# Nanobody design against a SWIM-type domain-containing protein

Target, a SWIM-type domain-containing protein: MQEKLKKAKKLVREGKVKIDLISRARIYFQVEGESEVHTVILDRERNRWSCDCAYFALKEKECSHILAAKIFLKKNLRK

Starting nanobody, numbered sequentially along the chain: QVQLVESGGGLVQAGGSLTLSCVASGRSISDYAMGWFRQAPGKEREFVAAISGRGGTTNYADSVKGRFTISRDDAKNTVYLQMNSLKPEETAVYYCAAMERIRPVDDADDYDYWGQGTQVTVSS

Modelled complex:
């Protein structure tokens, strides 16, 4: 938990999170990891997050990339 | 200003294939999301496919998923739509569109620039 949060905050601080594409149903993020760029998806209709990284693929649990995208979105969301 | 010109339309038999091209001029489109829409007579313009700038993330209408492929070649300032297994109900004018700022790509109202369109006719 603390380690994931530290990693996620660092990714956001270093400008490694961006929104790549939006549709009415989904928001697609790109998150730069140490060796690869990962796609994080928010499915707005189901309120579900996913990531193409190995951790998420194996565990289906929140990775640091998803957490970074959540932090980024909260900081940049406006209505 | 960006000008978009579509080409590659024509008459094709059902089950056939066509590739549409959209060439942009005036500015590089490498940072723009690009979309394809279509409009059949008497219908509203409908979303077909979109591709993100730089990242190559794609989004498709459910009706074309698995049969159509959007791609881009930023060196040629060009976007493509590969259409396979075409159906007669896909007869329409196909339009290329460009979006400068990130907004929902499946909403035609959010696109800033539009081409004149290319006719695709799928015969049974």
């Amino acid at each position: 938990m603390q380690e994931k949060l530290k990693k996620a905050k660092k990714l956001v601080r270093e400008g490694k999170v961006k929104i790549d594409l939006i549709s009415r149903a989904r928001i697609y993020f790109q998150v730069e990891g140490e060796s690869e760029v990962h796609t994080v998806i928010l499915d707005r209709e189901r309120n579900r997050w996913s990531c193409d990284c190995a951790y998420f693929a194996l565990k289906e649990k929140e990775c640091s990339h998803i957490l970074a995208a959540k932090i980024f979105l909260k900081k940049n969301l406006r209505k | 200003q960006v000008q978009l010109v579509e080409s590659g339309g024509g008459l094709v038999q059902a089950g056939g294939s066509l590739t549409l091209s959209c060439v942009a001029s005036g500015r590089s489109i490498s940072d723009y999301a690009m979309g394809w829409f279509r409009q059949a007579p008497g219908k509203e313009r409908e979303f077909v496919a979109a591709i993100s700038g730089r990242g190559g993330t794609t989004n498709y209408a459910d009706s074309v998923k698995g049969r159509f492929t959007i791609s881009r070649d930023d060196a040629k300032n060009t976007v493509y739509l590969q259409m396979n297994s075409l159906k007669p109900e896909e007869t329409a004018v196909y339009y290329c569109a460009a979006m400068e700022r990130i907004r929902p790509v499946d909403d035609a109202d959010d696109y800033d620039y539009w081409g004149q369109g290319t006719q695709v006719t799928v015969s049974s």

All structures and binding changes here are computed predictions, not experimental observations.

## Around the target's Asp20

The first mutant changes serine 52 to asparagine in the nanobody's CDR2, and predicted binding is much weaker. In the parent sequence, Ser52 hydrogen-bonds to the target's Asp20 and packs against Asp20 and Leu21. The mutant has no reliable bound model. Asparagine can also donate hydrogen bonds, so its larger size may be the problem. Ser52 stays.

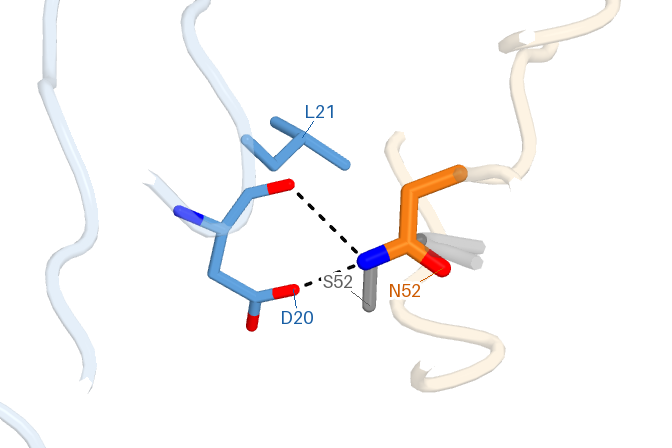
Serine 52 to asparagine beside the target's Asp20 and Leu21, with the old side chain gray, the new one orange and target residues blue. In every panel, a dashed line is a polar contact in that particular model; the text follows the consensus of the predictions, so the two can differ.

## CDR3 along the target's Ile19 to Arg24

Changing isoleucine 102 to tyrosine together with aspartate 106 to leucine is expected to hurt badly. The binder's Ile102 rests on the target's Ile19 and Ile22, while Asp106 packs against Ser23 and Arg24 and holds Arg24 through hydrogen bonds and a salt bridge. Tyrosine adds bulk and leucine removes the charge, but the complex cannot be modelled with confidence, and either change could be responsible. Neither is kept.

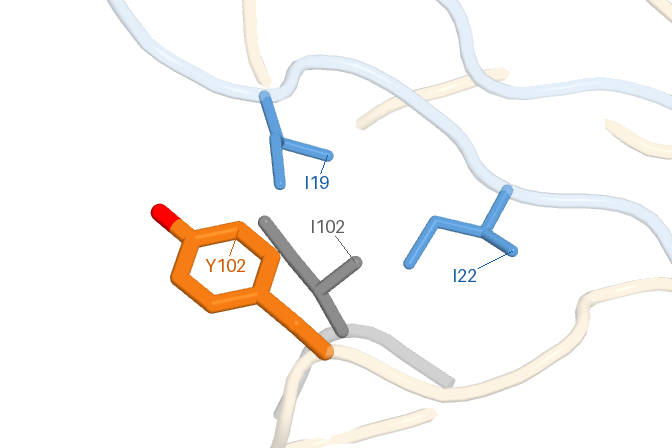
Isoleucine 102 to tyrosine, laid onto the parent's pose, with the target's Ile19 and Ile22.

With arginine 103 to leucine, predicted binding is far weaker than for the parent sequence. This CDR3 arginine only grazes the target's Ile22, yet without it no dependable pose emerges. The contacts do not explain so large an effect, and Arg103 remains.

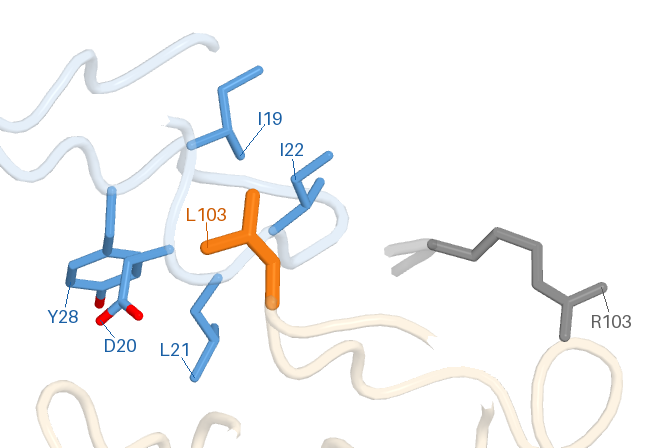
Arginine 103 to leucine, overlaid on the parent's pose, near the target's Ile19 through Ile22 and Tyr28.

Valine 105 to glycine is expected to hurt a great deal. The binder's Val105 packs against the target's Leu21 and makes a backbone-to-backbone hydrogen bond with Ile22. The mutant's placement is too uncertain to read contacts from. Glycine could still make that bond in principle, but it has no side chain to cover Leu21 and probably loosens the loop. The valine is retained.

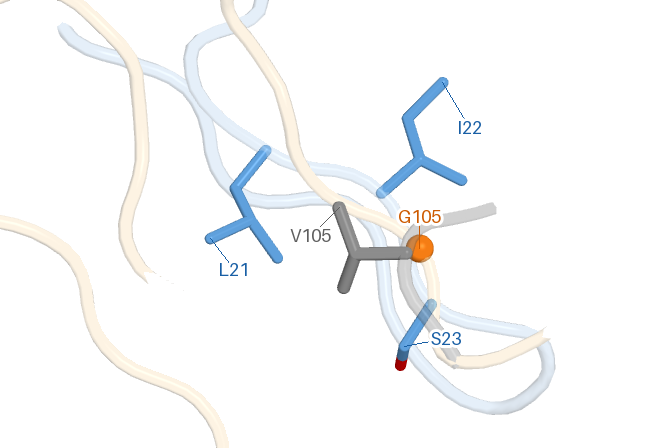
Valine 105 to glycine, placed on the parent's pose, with the target's Leu21, Ile22 and Ser23.

The next mutant takes arginine 103 to isoleucine, and predicted binding is again much weaker, with no trustworthy pose. Like leucine, isoleucine puts a branched hydrocarbon in place of a long, charged side chain. Since the binder's Arg103 hardly meets the target, its role may be indirect, perhaps in shaping CDR3. The parent sequence stands.

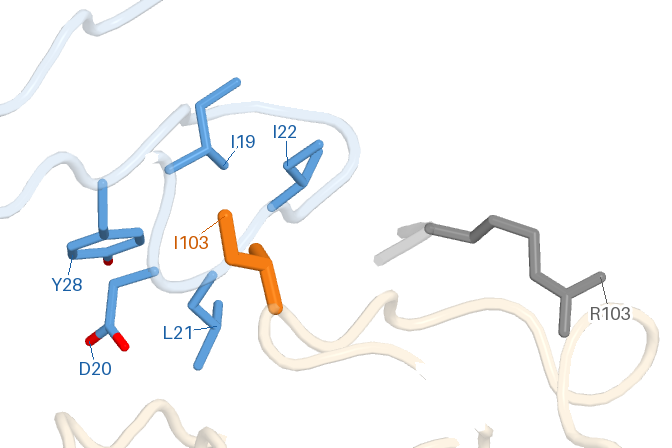
Arginine 103 to isoleucine, laid onto the parent's pose, near the target's Ile19 through Ile22 and Tyr28.

## Both loops around the target's Ile19 to Leu21

Serine 52 to tyrosine gives far weaker predicted binding and is dropped. Both residues carry a hydroxyl, but tyrosine holds it at the end of a large ring, probably beyond the spot from which the binder's serine bonds to the target's Asp20. No convincing complex is found. Taken with asparagine, this suggests there is little spare room against Asp20 and Leu21.

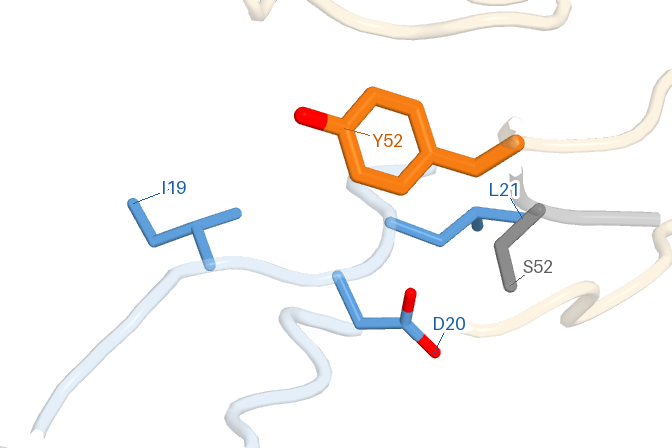
Serine 52 to tyrosine with the target's Ile19, Asp20 and Leu21.

For isoleucine 102 to asparagine, predicted binding is weaker. The binder's isoleucine packs against the target's Ile19 and Ile22, whereas asparagine only brushes them. A polar amide is a poor partner for two hydrocarbon side chains, so lost hydrophobic packing is the likely cause. Ile102 stays.

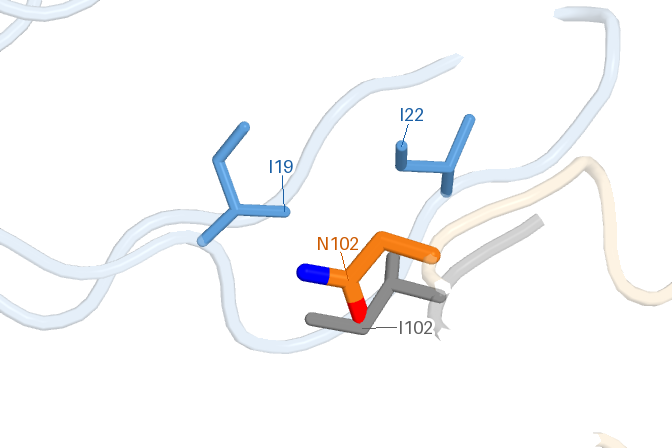
Isoleucine 102 to asparagine next to the target's Ile19 and Ile22.

Threonine 57 to serine, in CDR2, is expected to help. The threonine hydrogen-bonds to the target's Asp20 and packs on Leu21 and Tyr28. Serine preserves all of this, and adds packing on Asp20, a backbone hydrogen bond to it and a hydrogen bond to Gln30. Removing the methyl group while keeping the hydroxyl may let the loop settle closer. This mutant becomes the parent sequence.

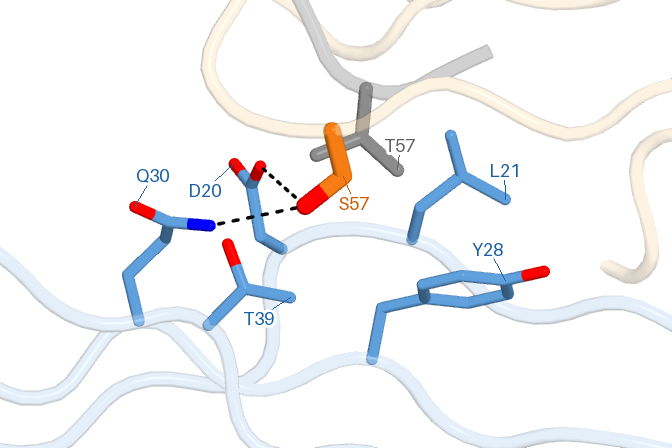
Threonine 57 to serine among the target's Asp20, Leu21, Tyr28, Gln30 and Thr39.

## The Arg24 and Gln30 sides of the site

When the binder changes from aspartate 106 to proline, predicted binding is much weaker, and no pose can be relied on. Asp106 engages the target's Arg24 with both its charged side chain and its backbone. Proline has neither a charge nor a backbone NH, and it restricts the loop's shape, so any of these differences may matter. The aspartate is kept.

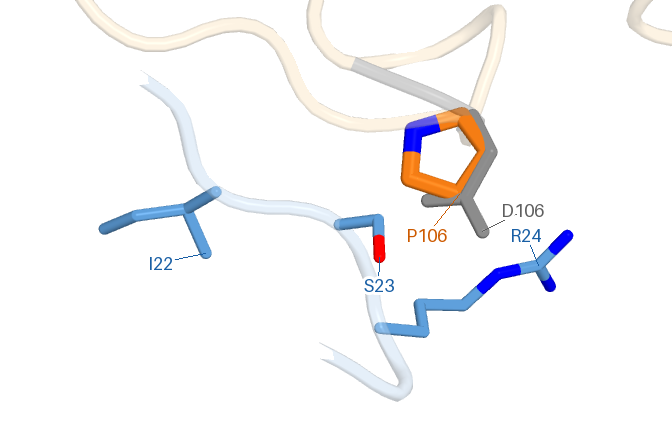
Aspartate 106 to proline, overlaid on the parent's pose, with the target's Ile22, Ser23 and Arg24.

Glycine 56 to glutamine leaves predicted binding about the same. Old and new residues alike make only glancing contact with the target's Asp20 and Gln30. This CDR2 position apparently has room for a side chain, but glutamine finds no firm partner, and the change is not carried forward.

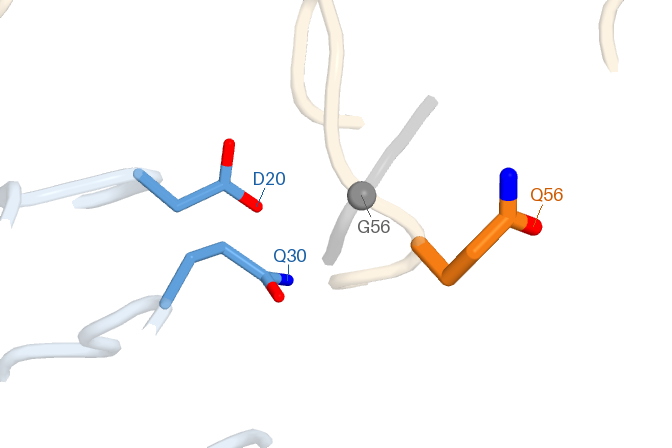
Glycine 56 to glutamine near the target's Asp20 and Gln30.

## The target's Leu21 and its neighbours

Pairing alanine 50 to tyrosine with aspartate 106 to glutamine is expected to hurt severely. The binder's Ala50, in CDR2, lies just within reach of the target's Leu21, where a ring might crowd the interface. Glutamine at 106 remains polar but cannot form the salt bridge to the target's Arg24. The model finds no convincing pose, and the two effects cannot be separated. Both changes are discarded.

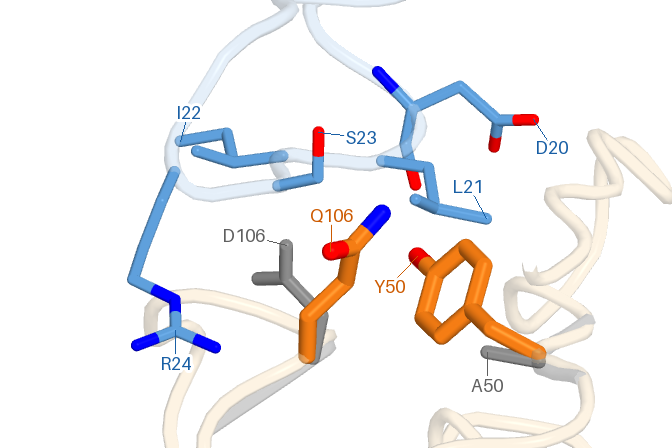
Aspartate 106 to glutamine and alanine 50 to tyrosine, laid onto the parent's pose, with the target's Asp20 through Arg24.

A mutant combining proline 104 to arginine and valine 105 to proline has far weaker predicted binding, with no dependable bound structure. In the parent sequence, Pro104 rests on the target's Ser23, and Val105 covers Leu21 and pairs with the backbone of Ile22. Proline at 105 could disrupt that pairing, while arginine at 104 brings positive charge toward the target's Arg24. Either is a plausible cause, and neither change is kept.

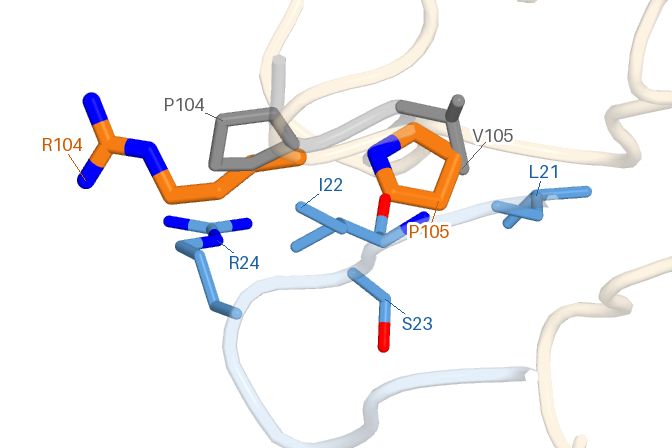
Proline 104 to arginine and valine 105 to proline, placed on the parent's pose, with the target's Leu21 through Arg24.

## CDR2 facing the target's Asp20

Serine 52 to valine, made with serine 57 to arginine, is expected to hurt. Val52 still packs on the target's Leu21 but loses the hydrogen bond and packing with Asp20. Arg57 keeps the packing at its position and trades serine's hydrogen bonds to Asp20 and Gln30 for a salt bridge with Asp20 and a hydrogen bond to Thr39.

Elsewhere, the binder's Asn59 loses its hydrogen bond to the target's Tyr28 and packs on Leu21, and Pro104 gains contact with Ile22. The binder's Lys65 is also no longer close to the like-charged Arg26 of the target. These gains apparently do not make up for the lost hydrogen bonds, though neither change can be blamed alone. Both serines stay.

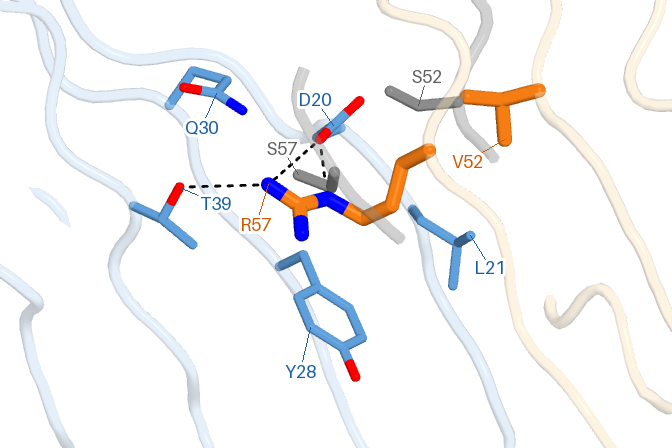
Serine 57 to arginine and serine 52 to valine with the target's Asp20, Leu21, Tyr28, Gln30 and Thr39.

With arginine 54 to serine, predicted binding is stronger. The binder's Arg54 has no consistent target contact in the parent sequence, and in the starting design it sits near the target's Lys18, another positive charge. Ser54 hydrogen-bonds to the target's Asp20, joining Ser52 and Ser57 around it. That bond probably accounts for the gain, perhaps helped by removing the charge. This mutant is the new parent sequence.

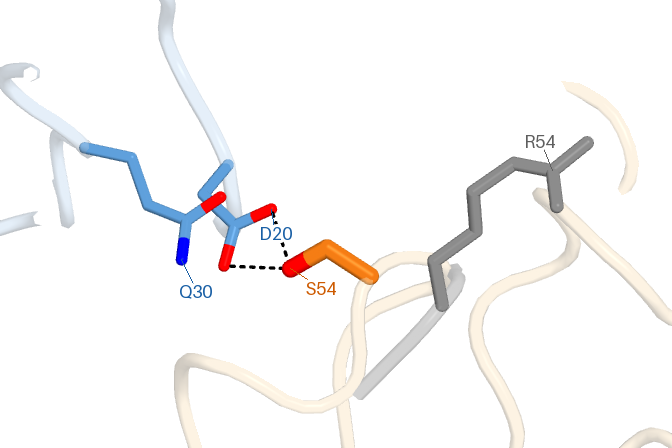
Arginine 54 to serine beside the target's Asp20 and Gln30.

## The rim of the interface

Arginine 103 to lysine is expected to make little difference. Lysine skims the target's Ile22 just as arginine does. Set against leucine and isoleucine, this suggests that the position needs a positive charge or a long, flexible polar side chain, although the target contacts do not show why. Arg103 is retained.

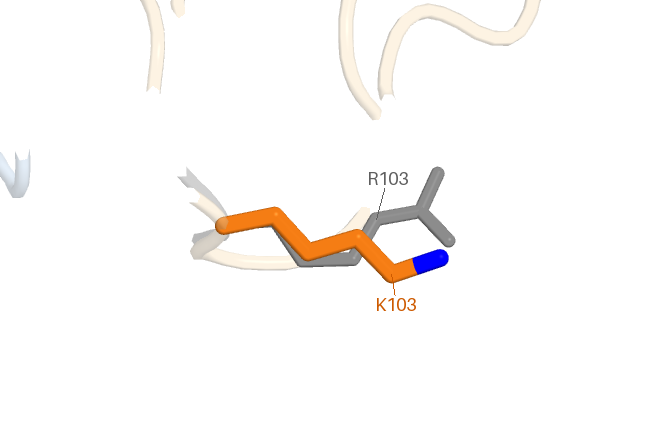
Arginine 103 to lysine, with no target residue close enough to be drawn.

Changing glycine 56 to arginine along with proline 104 to tyrosine makes predicted binding stronger. Where glycine only skirts the target's Asp20, Gln30 and Thr39, Arg56 packs on Gln30 and Val37. Where proline rests on the target's Ser23, Tyr104 spreads across Ile22, Ser23 and Arg24. The binder's Thr58 also gains a backbone hydrogen bond to Tyr28, Val105 gains packing on Ser23, and Asp107 on Arg24. Both larger side chains seem to extend the covered surface, but their separate contributions are unknown. Both are carried forward.

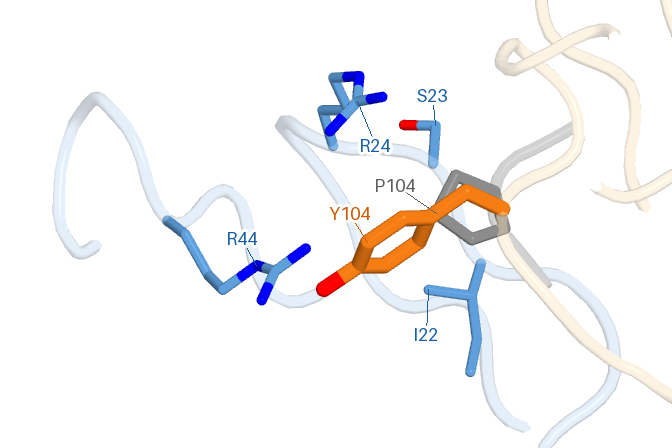
Proline 104 to tyrosine with the target's Ile22, Ser23, Arg24 and Arg44.

## The whole interface

The best design carries Ser54, Arg56, Ser57 and Tyr104. Its predicted binding is far stronger than that of the starting nanobody, and its interface is modelled with moderate confidence.

Final sequence: QVQLVESGGGLVQAGGSLTLSCVASGRSISDYAMGWFRQAPGKEREFVAAISGSGRSTNYADSVKGRFTISRDDAKNTVYLQMNSLKPEETAVYYCAAMERIRYVDDADDYDYWGQGTQVTVSS

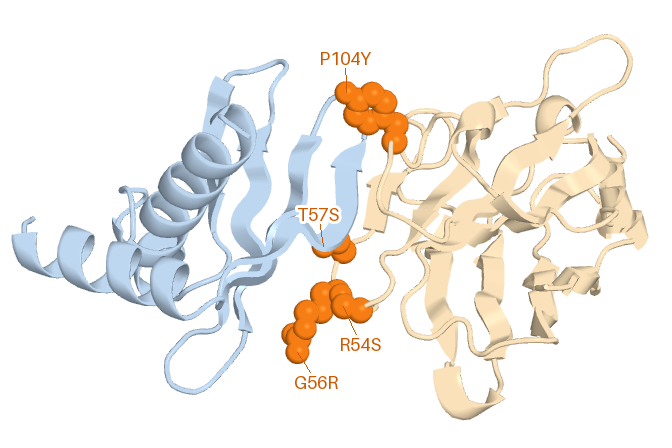
The final complex, with the target pale blue, the binder pale orange and side chains that differ from the start as orange spheres.

In CDR2, the predictions favor small hydroxyl side chains around the target's Asp20, supplied by serines 52, 54 and 57. The binder's Thr58 backbone and Asn59 add hydrogen bonds to the target's Tyr28.

In CDR3, they favor hydrophobic Ile102 against the target's Ile19 and Ile22, and Val105 against Leu21, with its backbone free to pair with Ile22. They also favor aspartates beside the target's Arg24. In the final model, Asp106 bonds to that residue's backbone and Asp107 supplies the salt bridge. Larger side chains fit at the rim, where the binder's Arg56 and Tyr104 are favored as a pair.

The predictions argue against larger residues at binder position 52, polar asparagine at 102, branched hydrocarbons in place of the positive charge at 103, and glycine at 105. Every mutant that replaces Asp106 also has much weaker predicted binding, though only proline is tested there alone.